Designing a minibinder against mannose-1-phosphate guanylyltransferase 1

How does a small helical protein grip a surface where positive and negative charges lie among proline and aromatic rings? This site on bacterial mannose-1-phosphate guanylyltransferase 1, made mostly of loops, poses that problem. Covering nonpolar groups is generally favorable, but a charged group drawn out of water needs a suitable partner.

The target sequence: MREPVQRVAKPWGHELLIAHTESYVGKILVIEPGEALSLQLHRVKDETFHVVRGEIELVVEEEGVLVAQPLRPGESYRVPAGTRHRMIAGPEGCELFEVSTPHLEDVVRLEDRYGRS

The starting binder, 75 residues long: MNEAVRRRFEEFEAYVGRPDADPDRARAPAEDFFDEVDRAEERGELSEAEADRLKERMAELYREAVRELRRRAAQ

Predicted structure:
């Protein structure tokens, strides 16, 4: 069965929703140079991402502490539910493949608001 | 335009128009707009096509605004 690819615009670039079943979701994230995703967690979504092109800085919670580390093409990282994480694209942008449990709207943003006082 | 969506757009414009706007902080109000568009679509107040168009336009405006803020900070 042919599967249509849905493009979803984001502030940092776009996503291609390439698979969505009752059991799993597959996406490609295209992150523009110098862009980043907000620090966030998922309540129930369990996901793994794989770097296809470019480099990222992954900020991710390990044993309760946020740890920054690079990921390069060919590397993968699993982000279980409840894990704080943020991805920052390198100077040439990046493309990530994401596989996850089927929870498209399960996002809790943790970033400080834009400083209105 | 949907009132809640319009308010989020105005909040984004207000932030990026500040002389002290931080390009790294502009993402949050843009994300608030994206989230509001999704909520309006879920409520049936926007069609899928309308929601997609609004998100594409905001993504373009966001990237233009951040690019300009970064240019000013480098001056």
């Amino acid at each position: 069965m042919r599967e249509p690819v849905q493009r979803v615009a984001k502030p940092w670039g776009h996503e291609l929703l390439i698979a969505h079943t009752e059991s799993y979701v597959g996406k490609i994230l295209v992150i523009e140079p110098g862009e980043a995703l907000s620090l966030q967690l998922h309540r129930v979504k369990d996901e793994t991402f794989h770097v296809v092109r470019g480099e990222i800085e992954l900020v991710v919670e390990e044993e309760g502490v946020l740890v920054a580390q690079p990921l390069r093409p060919g590397e993968s990282y699993r982000v279980p539910a409840g894990t704080r994480h943020r991805m920052i694209a390198g100077p040439e942008g990046c493309e990530l493949f994401e596989v996850s449990t089927p929870h498209l709207e399960d996002v809790v943003r943790l970033e400080d608001r834009y400083g209105r006082s | 335009m949907n009132e809640a969506v319009r308010r989020r757009f105005e909040e984004f414009e207000a932030y990026v128009g500040r002389p002290d706007a931080d390009p790294d902080r502009a993402r949050a109000p843009a994300e608030d707009f994206f989230d509001e568009v999704d909520r309006a679509e879920e409520r049936g107040e926007l069609s899928e096509a309308e929601a997609d168009r609004l998100k594409e336009r905001m993504a373009e405006l966001y990237r233009e605004a951040v690019r300009e803020l970064r240019r000013r900070a480098a001056q």

All structures here are computed, as is whether binding rises or falls, and no experiment has checked either. Each step mutates the baseline, meaning the best design so far, and is compared with it.

Step 1. What does Glu31Asp, in the binder's second helix, do?

Result: Predicted affinity increases, and Asp31 joins the baseline. The shorter side chain still touches target Arg109 but gives up its salt bridge there and a hydrogen bond to target Ser38. The binder also shifts: its Arg27 trades packing on target Ala36 for Pro11 and leaves the like charge of target Arg86, while its Asp38 nears target Glu105. The gain may come from this repositioning, since the local losses do not explain it.

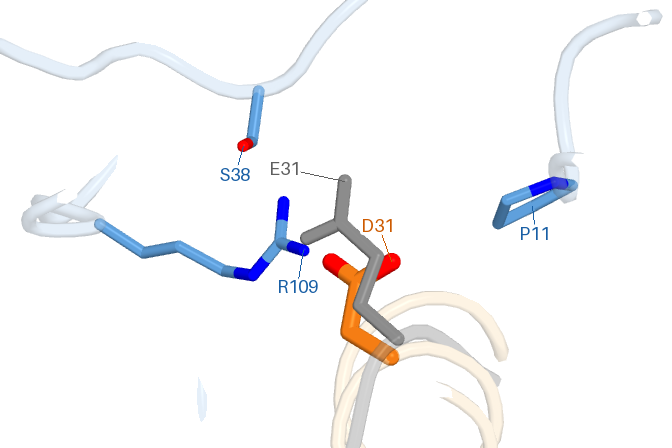
Glu31Asp, with the old side chain gray, the new one orange, and target Pro11, Ser38 and Arg109 blue. Here and below, any dashes link polar atoms that lie close in one sampled model; the text counts only contacts that most of the models share.

Step 2. How do Arg25Glu and Tyr62Asn fare together?

Result: A large predicted loss. In the baseline, binder Arg25 in helix 2 only grazes target Ser117, while Tyr62 in helix 3 rests against target Pro11. The variant cannot be placed reliably, so the charge reversal, the missing ring or both could be responsible.

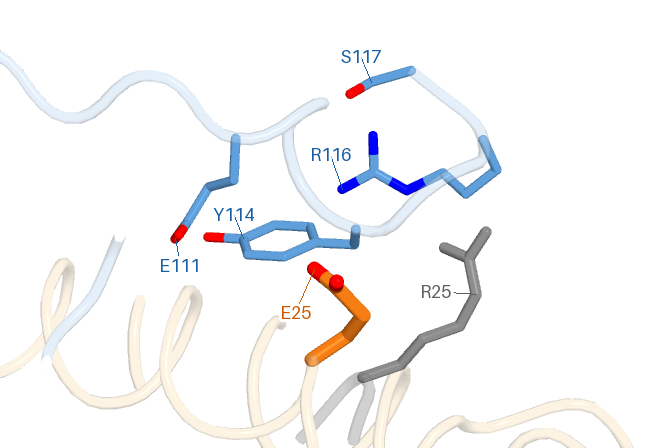
Arg25Glu with target Glu111, Tyr114, Arg116 and Ser117.

Step 3. What follows from Arg25Gln with Asp35Lys?

Result: Predicted affinity decreases sharply, and no dependable complex emerges. Binder Arg25 has little contact to lose, but binder Asp35 in helix 2 forms a salt bridge with target Arg109. Lysine would put two positive charges together there, a plausible cause that this pair does not isolate.

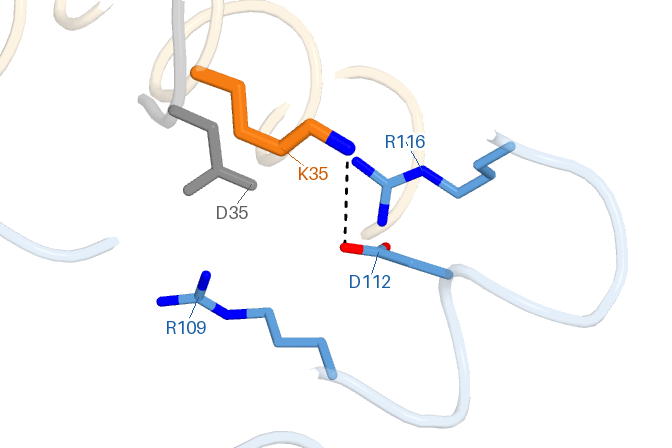
Asp35Lys with target Arg109, Asp112 and Arg116.

Step 4. What about Arg27Lys and Asp38Arg, both in helix 2?

Result: The pair underperforms badly in silico, and its position is uncertain. Binder Arg27 lies against target Pro11 and hydrogen-bonds to the backbone of target Ala36, which lysine may not reproduce without the flat guanidinium group. Replacing binder Asp38 could ease repulsion from target Glu105, but no net benefit appears.

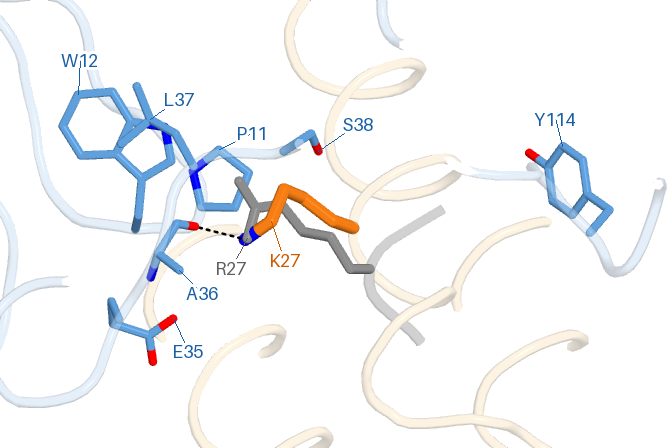
Arg27Lys with target Pro11, Trp12, Glu35, Ala36 and Tyr114.

Step 5. What does Arg63Leu do in helix 3?

Result: The predicted loss is large. Binder Arg63 merely brushes target Lys10, Pro11 and Gly13, yet the leucine variant has no trustworthy placement. Such light contacts do not explain the drop.

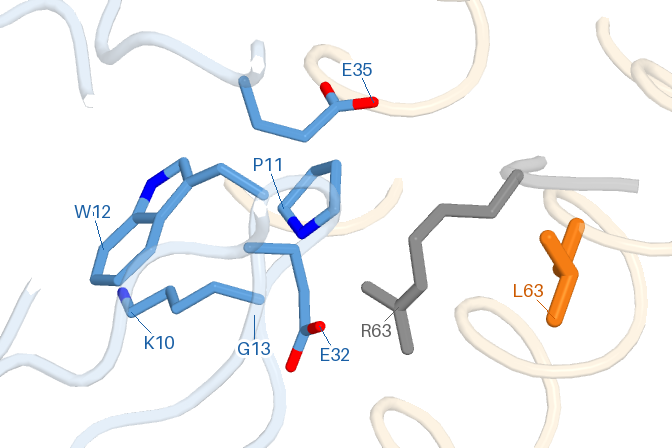
Arg63Leu with target Lys10, Pro11, Trp12 and Gly13.

Step 6. How does Arg25Gln fare with Tyr62His?

Result: Predicted affinity falls steeply, leaving the binding geometry unresolved. Histidine would offer target Pro11 a smaller, more polar ring than tyrosine does. That may matter more than the faint touch of binder Arg25 on target Ser117, though this step cannot separate them.

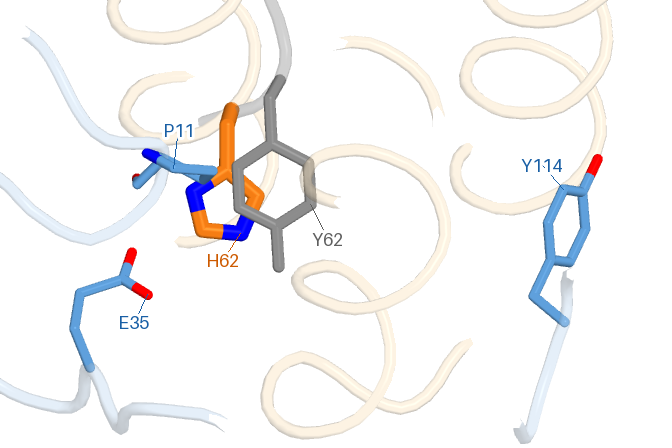
Tyr62His with target Pro11, Glu35 and Tyr114.

Step 7. What happens with Glu48Tyr and Tyr62Phe, both in helix 3?

Result: The variant underperforms in silico. Binder position 48 exchanges a hydrogen bond to target Gln6 for packing on that residue and a hydrogen bond to the backbone of target Arg7. Binder Phe62 keeps the contact with target Pro11. These contacts give no clear reason for the loss.

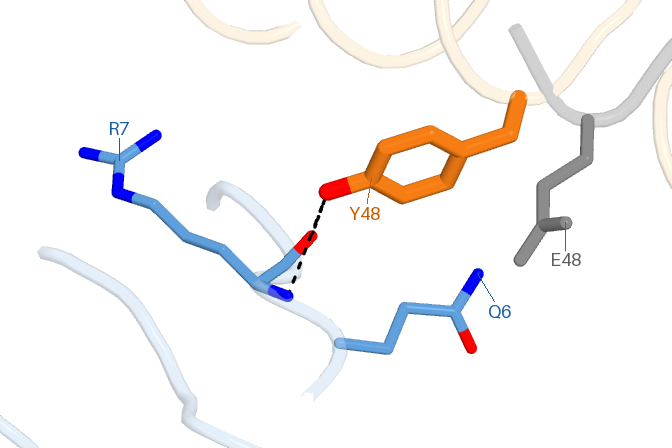
Glu48Tyr with target Gln6 and Arg7.

Step 8. What is the effect of Arg27Ser with Phe34Tyr?

Result: A large predicted loss, with no credible pose. Serine is probably too short to match the reach of binder Arg27 to target Pro11 and Ala36. Binder Phe34, in helix 2, sits against target Lys10 and Pro11, where an added hydroxyl may fit poorly. Either change could be responsible.

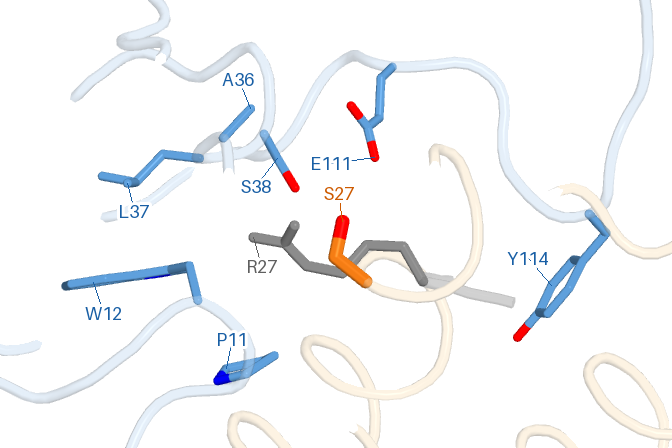
Arg27Ser with target Pro11, Trp12, Ala36 and Tyr114.

Step 9. How do Asp35Tyr and Arg70Asp compare with the baseline?

Result: They underperform by a wide margin in silico, and the complex is poorly defined. Tyrosine cannot keep the salt bridge from binder Asp35 to target Arg109. Binder Arg70, in helix 3, has no consistent partner in this baseline, but its charge reversal may also contribute.

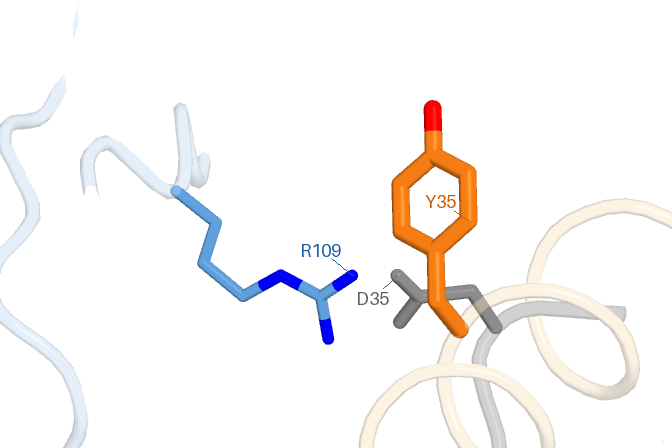
Asp35Tyr with target Arg109.

Step 10. What does Tyr62His do alone?

Result: Predicted affinity decreases greatly, and the binder finds no reliable position. This mutation thus suffices for a large loss without any change at binder Arg25. A reasonable inference is that the surface at target Pro11 prefers a larger, less polar ring.

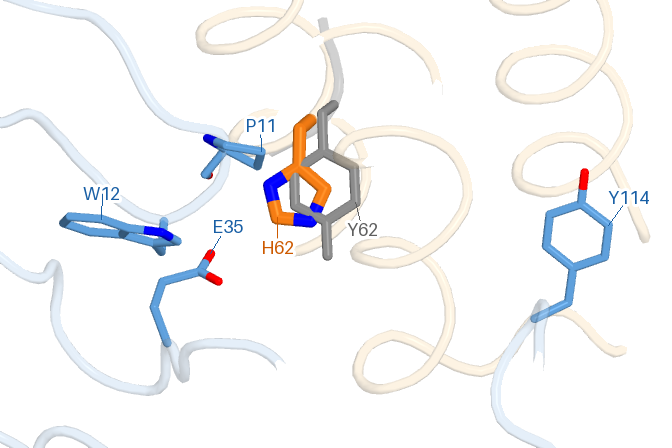
Tyr62His with target Pro11, Trp12, Glu35 and Tyr114.

Step 11. What comes of Ala28Ile with Val66Ala?

Result: The pair outperforms the baseline in silico, and both mutations carry forward. In helix 2, binder Ala28 touches target Arg116, whereas the bulkier isoleucine meets target Glu111. Binder position 66, in helix 3, has no lasting contact before or after.

Binder Asp31 regains its bonds to target Ser38 and Arg109, though it nears the like charge of Glu111, and binder Asp38 no longer crowds target Glu105. Helix 2 may be better seated, but neither mutation can take sole credit.

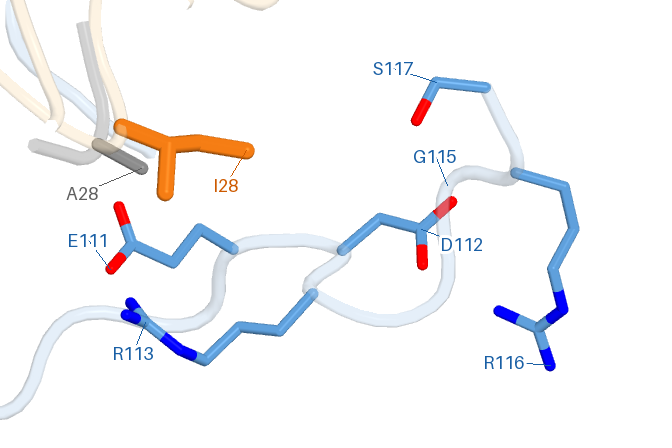
Ala28Ile with target Glu111, Asp112, Arg113 and Arg116.

Step 12. How do Glu42Ile and Tyr62Gln fare?

Result: Predicted affinity drops heavily, with no convincing placement. Isoleucine removes a helix 2 charge that sits near target Glu105, while glutamine removes the ring covering target Pro11. The second change is the likelier cause, given the earlier losses at binder position 62.

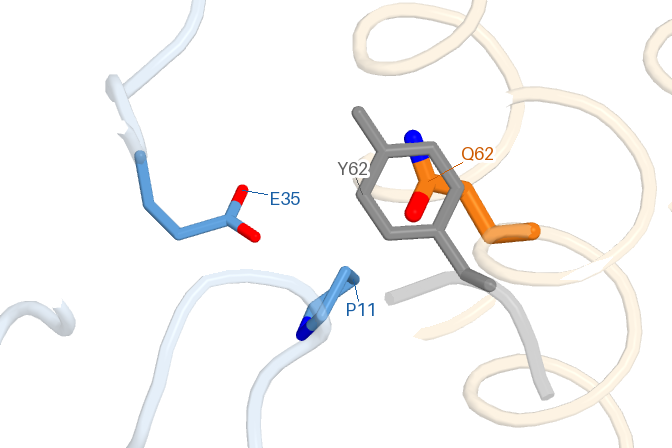
Tyr62Gln with target Pro11 and Glu35.

Step 13. What does Asp35Ala do by itself?

Result: A predicted loss. The salt bridge to target Arg109 dwindles to a glancing contact. Elsewhere, binder Arg63 stops touching target Glu35, and binder Asp31 leaves the like charge of target Glu111. This single mutation suggests that the salt bridge is worth keeping.

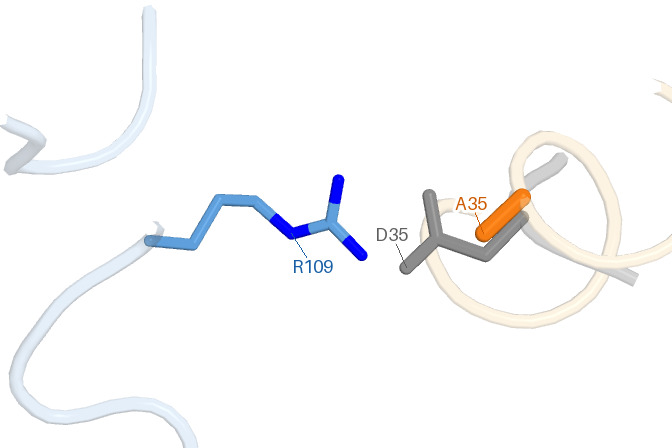
Asp35Ala with target Arg109.

Step 14. What about Arg18Met with Glu48Ile?

Result: Predicted affinity decreases. Binder Arg18, in a loop, skims target Ser117, and binder Glu48 hydrogen-bonds to target Gln6. Neither nonpolar replacement keeps a stable contact. The lost hydrogen bond may matter, but it is not tested separately.

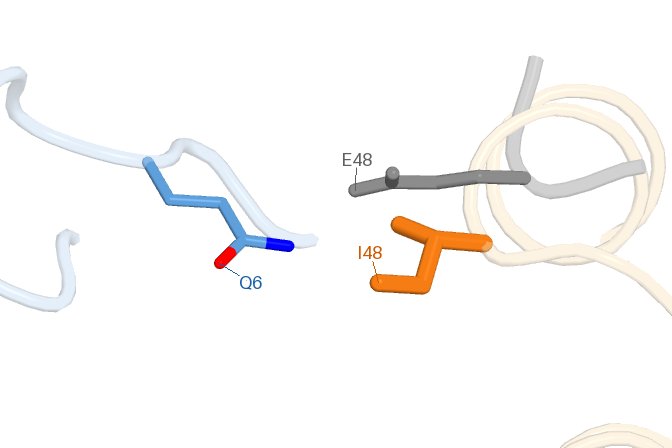
Glu48Ile with target Gln6.

Step 15. What happens when Pro29Leu accompanies Arg63Leu?

Result: A predicted gain, and both enter the baseline. Binder Arg63 by now hydrogen-bonds to the backbone of target Lys10 and Pro11. Leucine gives up those bonds, stays against target Glu32 and Glu35, and adds nonpolar contact with Trp12. Binder position 29 has no persistent contact either way, though removing proline may change how helix 2 sits.

Binder Arg27 gains a salt bridge and Tyr62 a hydrogen bond, both with target Glu35, and binder Ile28 reaches target Tyr114. Binder Asp31 lets go of target Ser38 and Arg109. Since Arg63Leu alone brings a large predicted loss in step 5, its effect appears to depend on Pro29Leu, the step 11 mutations or both.

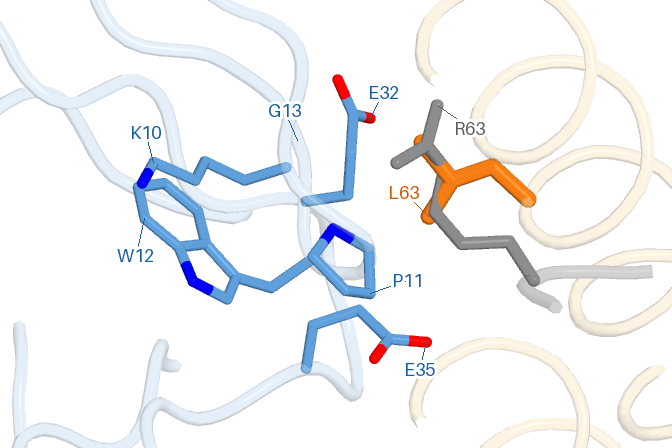
Arg63Leu with target Lys10, Pro11, Trp12, Glu32 and Glu35.

Step 16. How does Arg70Lys compare?

Result: It underperforms in silico. Like binder Arg70 in this baseline, lysine bonds to the backbone of target Gly34 and pairs with target Glu35, and it also avoids the like charge of target Arg113. However, packing on Gly34 disappears, as does that of binder Ile28 on target Tyr114. Arginine's shape therefore seems to matter beyond its charge.

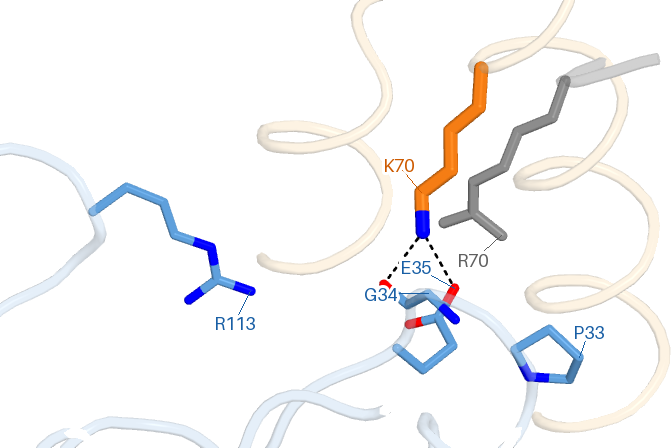
Arg70Lys with target Pro33, Gly34, Glu35 and Arg113.

Step 17. What do Arg27Ala and Asp35Pro do together?

Result: The predicted loss is large, and the variant has no dependable pose. Binder Arg27 now contacts target Pro11, Trp12, Glu35, Ala36 and Tyr114, a spread that alanine cannot cover. Proline removes the charge that pairs with target Arg109 and may distort helix 2. The share of each is unknown.

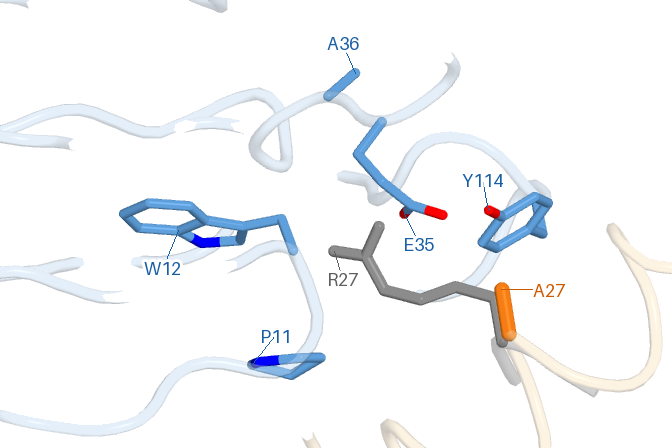
Arg27Ala, laid onto the earlier design's pose, with target Pro11, Trp12, Glu35, Ala36 and Tyr114.

The best design is the one from step 15, carrying Ala28Ile, Pro29Leu, Glu31Asp, Arg63Leu and Val66Ala. It far outperforms the start in silico, and its interface is modelled with confidence.

Its sequence: MNEAVRRRFEEFEAYVGRPDADPDRARILADDFFDEVDRAEERGELSEAEADRLKERMAELYLEAARELRRRAAQ

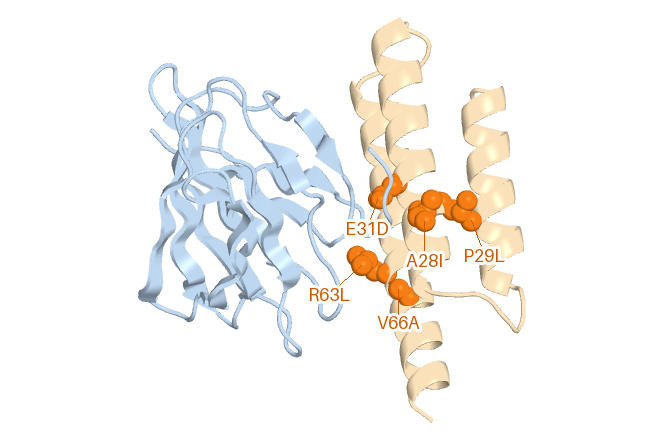
The whole final complex, with the target pale blue, the binder pale orange and side chains that differ from the start as orange spheres.

What does this target want from a binder? The predictions favor helices 2 and 3 surrounding target Pro11 with arginine at binder position 27, phenylalanine at 34 and tyrosine at 62. Target Glu35 takes polar bonds from binder Arg27, Tyr62 and Arg70, with arginine preferred over lysine at 70. Acidic side chains meet the target's arginines: binder Asp35 pairs with Arg109, Asp32 with Arg116 and Glu56 with Arg7, although the last two pairs are untested by mutation. Alongside the other retained mutations, the predictions also favor nonpolar binder Ile28 against target Tyr114 and Arg116, and binder Leu63 against target Trp12.

They disfavor small polar replacements for binder Tyr62 and removal of the acid at binder position 35. Replacing binder Arg27, Phe34 or Glu48 also looks unfavorable, though that evidence comes only from paired mutations. Leucine at binder position 63 is favored only in context, so it should not be expected to help on its own.